Fitting a minibinder to an ERCC4 domain-containing protein

How does a helix settle against a surface where oily side chains, charged groups and exposed backbone lie side by side? Covering nonpolar atoms is generally favorable, but a polar group that loses its water needs a new partner. This site, made mostly of loops and helices on an ERCC4 domain-containing protein from Eubacteriales, poses both problems at once.

Target sequence: MKSYKFDIESIKKLTKQMVVLIDTREKRNEHILSYFDKQGITYRKEKLDFGDYTFLLPSAATGQGDIYFHDSIVIERKASLEELSGNLAQKRQQFEAEFLKARNAGAKIYLMVEDMGGYSSIISHKYNTQLTPVSFMSSLKTWESRFGCNVQFIDSQYSGYFIYSTFSYFCREVLK

Starting minibinder, 63 residues: MTREELKAAMRAKVQRQVAAVKARGPESLEGRSEVSRIGRRYLKFLRAYARGDDARARALYRQ

Co-folded model of the target and the binder:
């Protein structure tokens, strides 16, 4: 039997036992899974109401039932500026509905964009879509203001690190 | 109440709260969120208890 006591010696030790939840519709994320595997980070696929990534603290670690953070923090991944461009234009209503669900739950929203250039790439039109730099930036800033999206541009080789470190430090703060 | 009594009381309180949520029917997203909020409060309590922060532990118990 893997029943655990309710005593917790440190939040840091507990945080290391988190399980990253990956939405079943998230695709082509092998670089993220490879990072998780190399770092010994536990993850599993589960259908999420919003976001691509969240986490839980498992019952074995808490001595209680599983503690989900789906209503507290989510990460939405965009694999390219081309994908994000389509979300801001052609699929705007669809993604705004998703962000509204997250906001109504009170969740912190990270928009993790796998592009090294960030604003430089957008302003210089270093992306292969017709959305103008001005429209791209104005739409992105609207999402930041309207939904509280925390937009982060990163090199995709660091996406797994971004996800895990973001959840780890969030978990530590929430459990203070 | 002693430290040991407080810890036992908190454990019992959390167990009753979780059981009450589950008694209201099949697991739902809202029920999962409520159980998770109760659990997070309990983990905050255990941390305060372990570091000797009695005021914080008692405040979390009273919530």
């Amino acid at each position: 039997m893997k029943s655990y006591k309710f005593d917790i010696e440190s939040i840091k030790k507990l945080t290391k036992q988190m399980v990253v939840l990956i939405d079943t519709r998230e695709k082509r994320n092998e670089h993220i899974l490879s990072y998780f595997d190399k770092q010994g980070i536990t993850y599993r696929k589960e259908k999420l109401d919003f976001g691509d990534y969240t986490f839980l603290l498992p019952s074995a670690a808490t001595g209680q039932g599983d503690i989900y953070f789906h209503d507290s923090i989510v990460i939405e991944r965009k694999a390219s500026l081309e994908e994000l461009s389509g979300n801001l234009a052609q699929k705007r209503q669809q993604f705004e509905a998703e962000f509204l669900k997250a906001r109504n739950a009170g969740a912190k929203i990270y928009l993790m964009v796998e592009d090294m250039g960030g604003y430089s790439s957008i302003i210089s039109h270093k992306y292969n879509t017709q959305l103008t730099p001005v429209s791209f930036m104005s739409s992105l800033k609207t999402w930041e203001s309207r939904f509280g999206c925390n937009v982060q541009f990163i090199d995709s080789q660091y996406s797994g690190y971004f996800i895990y470190s973001t959840f780890s430090y969030f978990c530590r703060e929430v459990l203070k | 109440m002693t430290r040991e009594e407080l810890k036992a009381a908190m454990r019992a309180k959390v167990q009753r709260q979780v059981a009450a949520v589950k008694a209201r029917g099949p697991e739902s997203l809202e029920g999962r969120s409520e159980v998770s909020r109760i659990g997070r409060r309990y983990l905050k309590f255990l941390r305060a208890y372990a570091r000797g922060d009695d005021a914080r532990a008692r405040a979390l118990y009273r919530q």

The binder meets the target through its second helix. All structures here are computed, and every verdict on binding comes from those models rather than from measurement. Each mutant is made from, and compared with, the best design so far, called the incumbent.

Would you regret ordering Arg40→Trp? In helix 2, binder Arg40 lies against target Ile67 and Phe69, hydrogen-bonds to the backbone of Tyr68 and forms a salt bridge with Asp71. You probably would, since predicted binding gets worse. The mutant has no reliably modelled position on the target. A broad, rigid indole may not fit where a flexible arginine does.

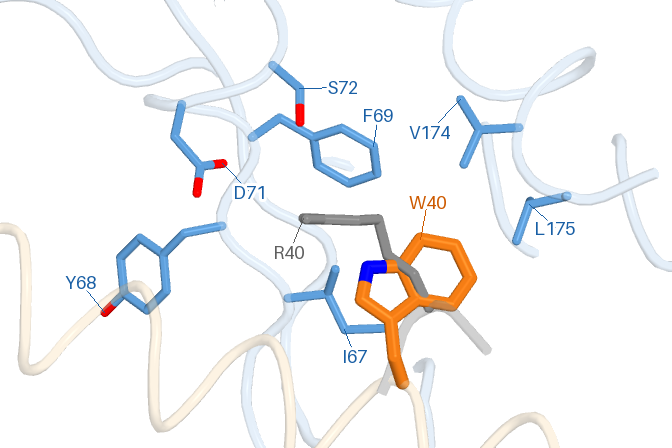
Arg40→Trp near target Ile67, Tyr68, Phe69 and Asp71, with the old side chain in gray, the new one in orange and target residues in blue. Dashes in these pictures mark polar contacts in a single prediction; the description keeps to bonds found in a majority of the models.

Does Arg11→Phe help, hurt or make no difference? Binder Arg11, in helix 1, has no consistent contact with the target. The prediction is neutral. The new ring only grazes target Gly63 and Gln64, apparently too lightly to matter, and the starting design remains the incumbent.

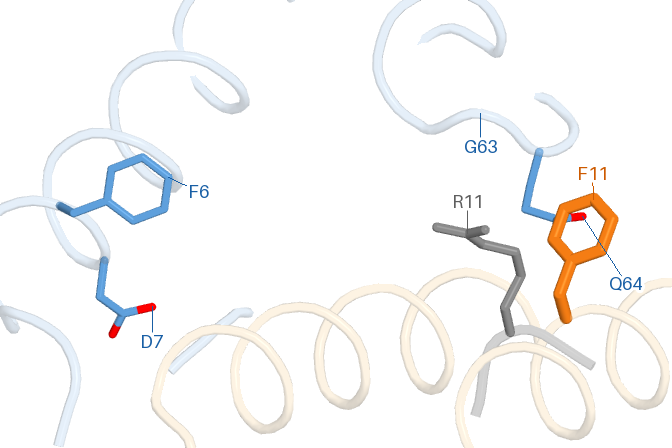
Arg11→Phe, shown with target Phe6, Asp7, Gly63 and Gln64.

Is the binder improved by Leu29→Phe? Binder Leu29, early in helix 2, rests on target Asp49 alone. It appears so, and the predicted gain is large. Phe29 reaches target Asp49, Phe50, His70, Asp71 and Ala105, and its backbone hydrogen-bonds to His70. The flat ring seems to cover a patch that leucine cannot span, outweighing the loss of the salt bridges from binder Arg37 and Arg40 to target Asp71. This mutant becomes the incumbent.

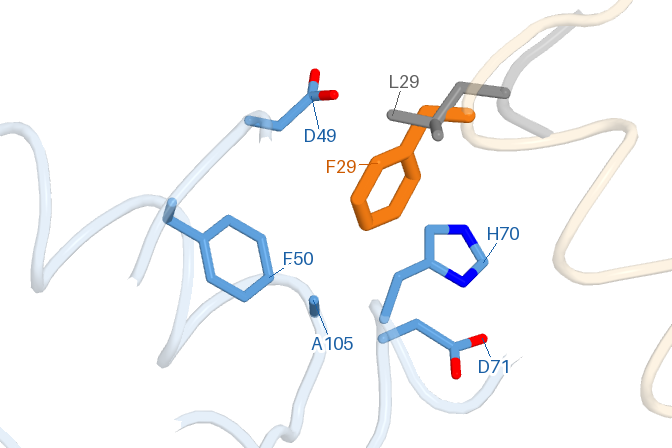
Leu29→Phe among target Asp49, Phe50, His70, Asp71 and Ala105.

Is Ser36→Met/Lys44→Leu worth making? In helix 2, binder Ser36 sits against target Ile67 and Tyr68 and hydrogen-bonds to the Tyr68 backbone, while binder Lys44 brushes target Val174, Leu175 and Lys176. Probably not, as binding is predicted to fall sharply. No dependable bound arrangement emerges. Methionine lacks the serine hydroxyl and needs more room, though this pair alone cannot show which mutation is responsible.

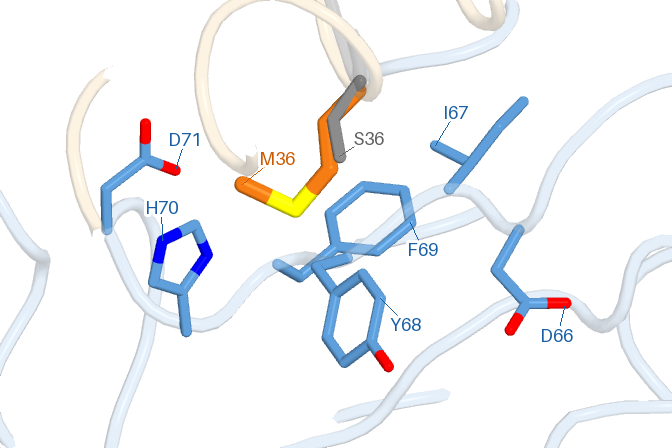
Ser36→Met laid onto the earlier design's pose, beside target Ile67, Tyr68 and their neighbors.

Does the binder hold on more tightly with Ser36→Met alone? This replaces the same serine, with its bond to the target's Tyr68 backbone, and keeps binder Lys44. Seemingly not, for the predicted grip loosens greatly. Again the binder cannot be placed with confidence. The methionine is thus enough to do the damage, probably by crowding the target loop and removing a hydrogen bond.

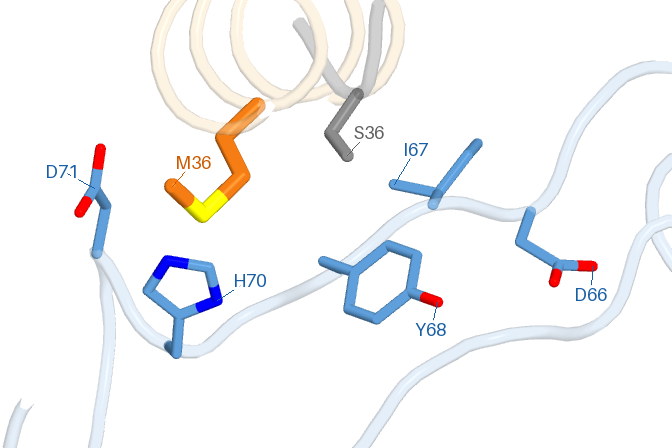
Ser36→Met with target Asp66, Ile67, Tyr68, His70 and Asp71.

Is Ala50→Ser/Arg51→Glu good or bad for binding? At the far end of helix 2, binder Ala50 just reaches target Phe6, and binder Arg51 forms a salt bridge with target Asp7. Neither, according to the prediction. Glu51 has no stable partner, but Ser50 lies against target Lys5 and Phe6 and hydrogen-bonds to the Phe6 backbone. The gain may offset the loss, or both may be minor. Neither mutation is kept.

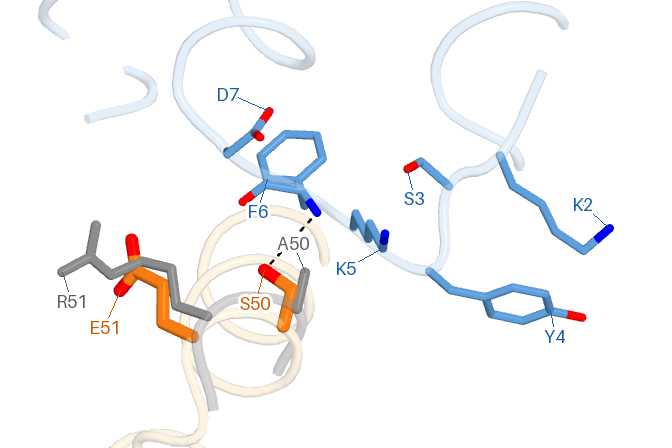
Ala50→Ser/Arg51→Glu alongside the target stretch from Lys2 to Asp7.

Would ordering Glu27→Met/Gly39→Leu be cause for regret? Binder Glu27, in a loop, skims target Tyr68, and binder Gly39, in helix 2, scarcely meets target Gln64 and Ile67. No, predicted binding improves. Met27 makes no lasting contact, whereas Leu39 settles onto target Gln64, Gly65 and Ile67. Binder Ser33, Lys44 and Arg51 also gain packing. Leucine filling the space beside the target loop is the likelier cause, although it is not tested alone. Both mutations enter the incumbent.

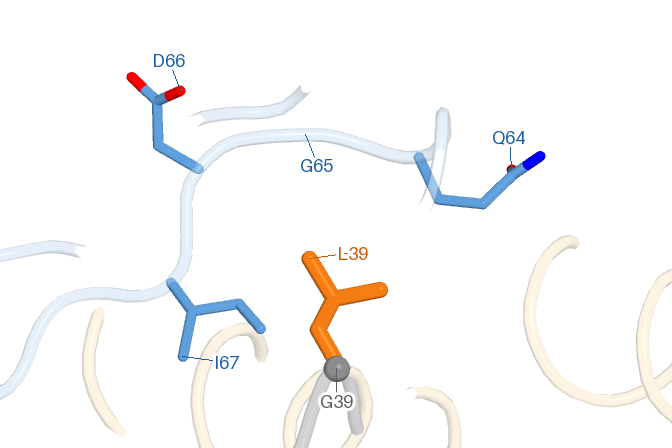
Gly39→Leu beside target Gln64, Gly65, Asp66 and Ile67.

How does Arg32→Phe/Tyr42→Gln rate: helpful, harmful or neutral? In helix 2, binder Arg32 forms a salt bridge with target Glu46 and leans on Tyr68 and His70, while binder Tyr42 contacts target Thr62 and Gln64. It is predicted to hurt badly. Phe32 retains only target Tyr68, and Gln42 only target Gln64. Binder Phe29 also loses its backbone bond to target His70. Losing the charge pair is a plausible cause, but the smaller side chain at 42 may share the blame.

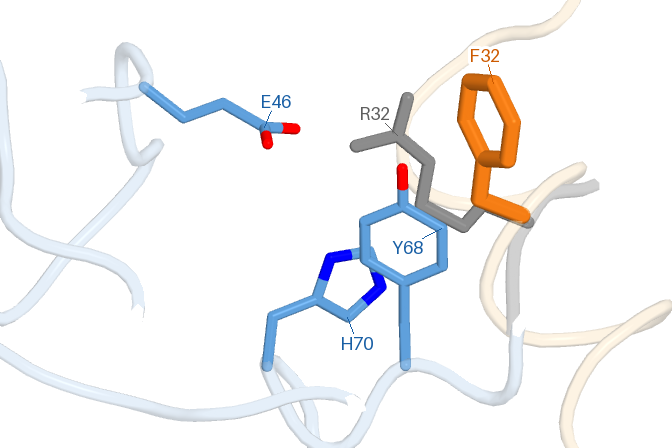
Arg32→Phe with target Glu46, Tyr68 and His70.

Does Arg32→Glu/Lys44→Tyr improve the binder? In the incumbent, Arg32 pairs with target Glu46, and Lys44 hydrogen-bonds to the backbone of target Val174 and touches Leu175. It appears not, as computed binding is far worse. Glu32 still meets target Tyr68 and His70, and Tyr44 rests on target Val174, but the salt bridge and hydrogen bond are gone, as is the backbone bond from binder Phe29. Target Glu46 may repel the new acid. Both replacements of binder Arg32 suggest a need for positive charge, though neither is isolated.

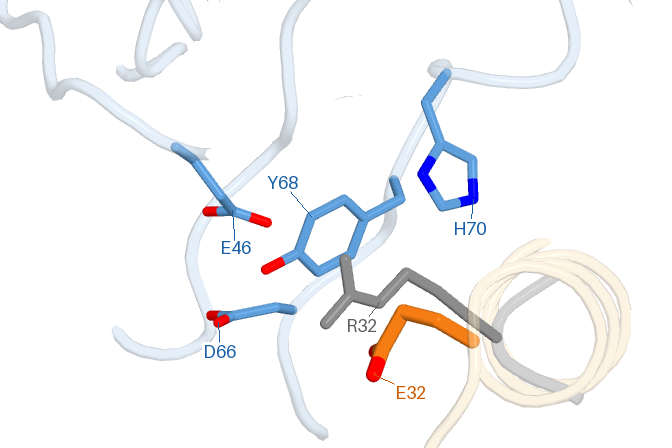
Arg32→Glu with target Glu46, Asp66, Tyr68 and His70.

Suppose you are considering Phe29→His, at the binder ring that spans target Asp49, Phe50, His70, Asp71 and Ala105. Is it worth it? Probably not, because binding is expected to fall. His29 hydrogen-bonds to target Asp49 and Asp71 but no longer reaches Phe50 or Ala105, and binder Leu43 loses contact with target Thr62, Ile67 and Leu175. The polar bonds apparently fail to repay the lost packing.

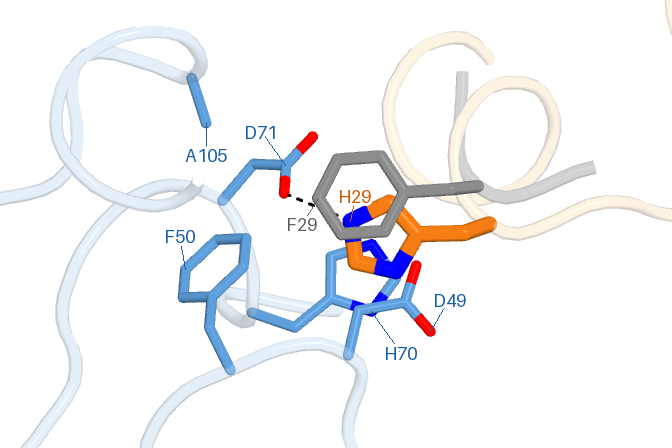
Phe29→His among target Asp49, Phe50, His70, Asp71 and Ala105.

Does the Arg11→Leu/Arg40→Leu mutant grip the target more tightly? Binder Arg11 now grazes target Gln64, and binder Arg40 lies on target Ile67 and Phe69 while bonding to the Tyr68 backbone. In the models, seemingly yes. Leu11 rests against target Gln64, and Leu40 against target Ile67 and Val174. The gain comes even though binder Phe29 loses its backbone bond and its contact with target Ala105. Leucine plausibly suits the nonpolar neighbors of position 40, but either mutation could contribute. Both pass into the incumbent.

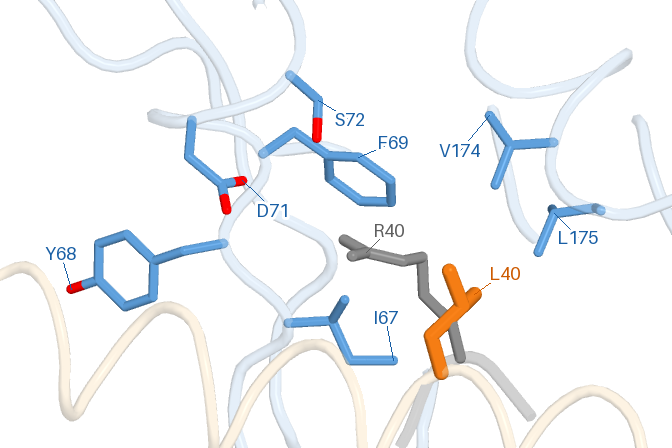
Arg40→Leu near target Ile67, Phe69, Val174 and Leu175.

Good or bad for binding: Phe29→Val? The incumbent's ring covers target Asp49, Phe50, His70 and Asp71. Bad, by a wide predicted margin. Val29 hardly reaches target Asp49 and His70, and binder Arg32, Leu40 and Lys44 also lose contacts. The short, branched side chain seems unable to fill the patch, and valine is also less at ease in a helix.

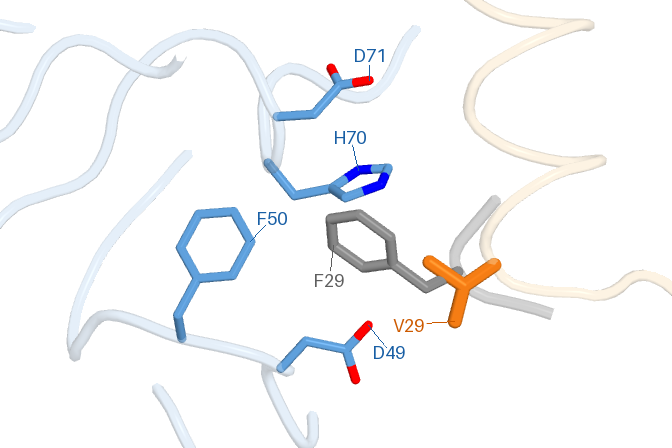
Phe29→Val with target Asp49, Phe50, His70 and Asp71.

Is Tyr61→Phe an order you would regret? Binder Tyr61 sits in helix 3, without regular contact with the target. Not really, since predicted binding is about the same. Phe61 makes no steady contact either, so the hydroxyl probably matters little to the interface. The incumbent keeps its tyrosine.

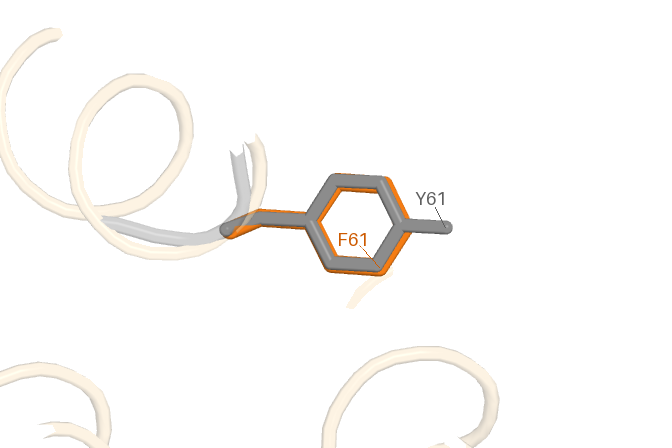
Tyr61→Phe, with no target residue close enough to be drawn.

Would you rate Phe29→Pro as a help, a hindrance or neither? It replaces the binder ring lying on target Asp49, Phe50, His70 and Asp71. The prediction makes it a severe hindrance. Pro29 has no persistent target contact, binder Ser33 loses its hydrogen bond to target His70, and binder Arg37 loses the salt bridge it makes to target Asp71 in the incumbent. Proline probably lacks the reach, and its constrained backbone may also shift the start of the helix.

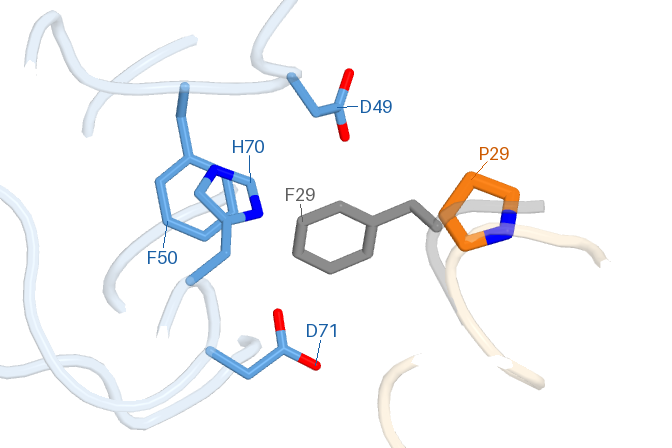
Phe29→Pro with target Asp49, Phe50, His70 and Asp71.

Is the binder better for Phe29→Tyr/Ser36→Asn? Binder Phe29 covers the patch around target Phe50, and binder Ser36 meets target Ile67 and bonds to the Tyr68 backbone. Apparently not, as modelled binding worsens. Tyr29 keeps target Asp49, Phe50 and His70 but loses Asp71, while Asn36 preserves the serine's contacts. Binder Ser33 and Arg37 lose polar links to target His70 and Asp71, although binder Gln15 gains one to target Gln64. Either larger side chain could be nudging the helix aside.

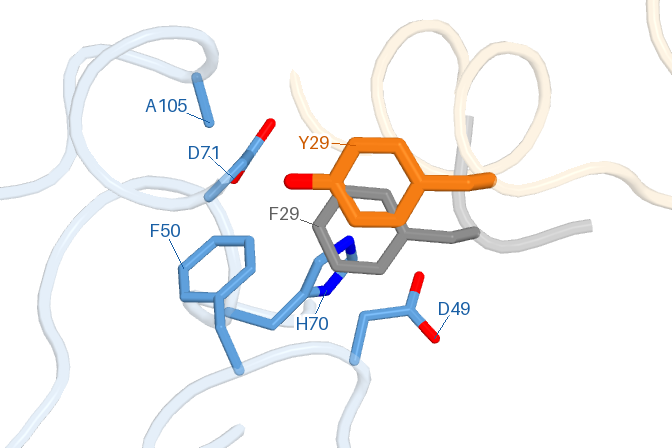
Phe29→Tyr among target Asp49, Phe50, His70, Asp71 and Ala105.

Is Leu40→Lys worth a try? Binder Leu40 sits against target Ile67 and Val174. Probably not, given a predicted drop in binding. Lys40 contacts target Ile67 and Phe69 and hydrogen-bonds to Ser72, but leaves Val174. That bond may not cover the cost of bringing a charge among nonpolar groups, which fits the idea that Leu40 contributes to the earlier paired gain.

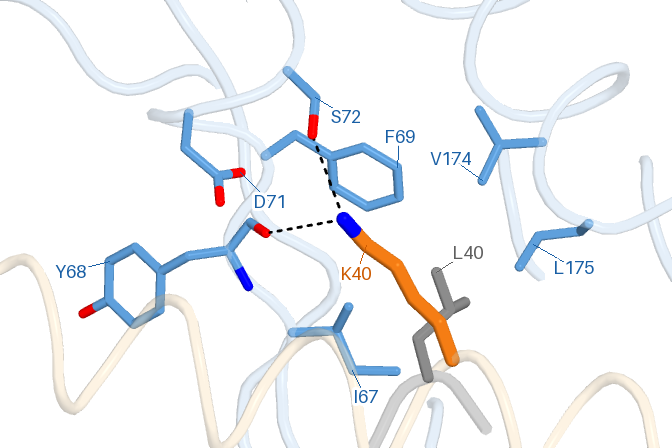
Leu40→Lys near target Ile67, Phe69, Ser72 and Val174.

Does Ser36→Leu/Arg51→Glu tighten the binder's hold? Binder Ser36 bonds to the backbone of target Tyr68, and binder Arg51 touches target Lys2 and pairs with Asp7. Seemingly not, for the predicted hold is far weaker. The model gives no trustworthy placement from which to read contacts. Suspicion falls on the leucine, since methionine at 36 is also damaging and Arg51→Glu is tolerated earlier, albeit beside Ala50→Ser.

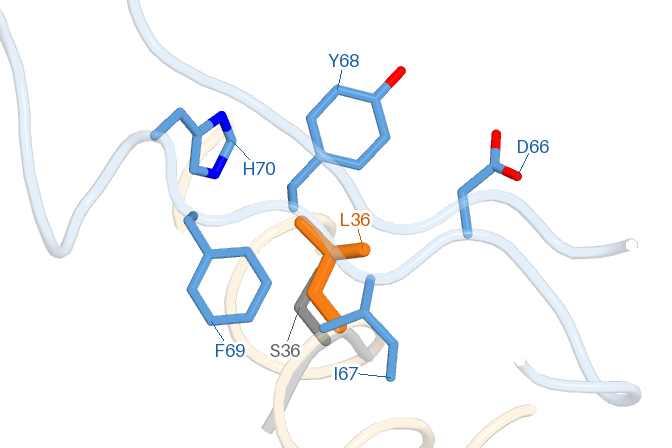
Ser36→Leu laid onto the earlier design's pose, beside the target loop from Asp66 to His70.

The best design overall carries Arg11→Leu/Glu27→Met/Leu29→Phe/Gly39→Leu/Arg40→Leu. Its predicted binding is far better than the starting design's, and its interface is modelled with confidence.

Its sequence: MTREELKAAMLAKVQRQVAAVKARGPMSFEGRSEVSRILLRYLKFLRAYARGDDARARALYRQ

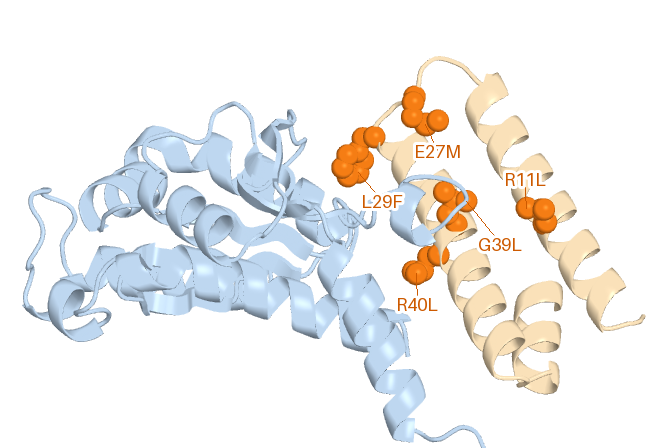
The whole final complex, with the target in pale blue, the binder in pale orange and the side chains that differ from the start as orange spheres.

The predictions favor a binder that lays helix 2 along the target loop from Gln64 to Asp71. The clearest preference is for phenylalanine at binder position 29, broad enough to span target Asp49, Phe50, His70 and Asp71. Binder position 36 is best left a small serine bonded to the target backbone, and position 32 appears to want arginine opposite target Glu46. Leucines at binder positions 39, 40 and 43 gather around target Ile67, with the most direct evidence for 40. In the final model, binder Ser33, Arg37, Lys44, Arg47 and Arg51 add polar links whose separate worth is untested.

The predictions argue against leucine, valine, proline or histidine at binder position 29, bulky nonpolar residues at 36, tryptophan or lysine at 40 and, less certainly, giving up the positive charge at 32. At 29 and 40, they favor well-fitted nonpolar packing over an added side-chain hydrogen bond.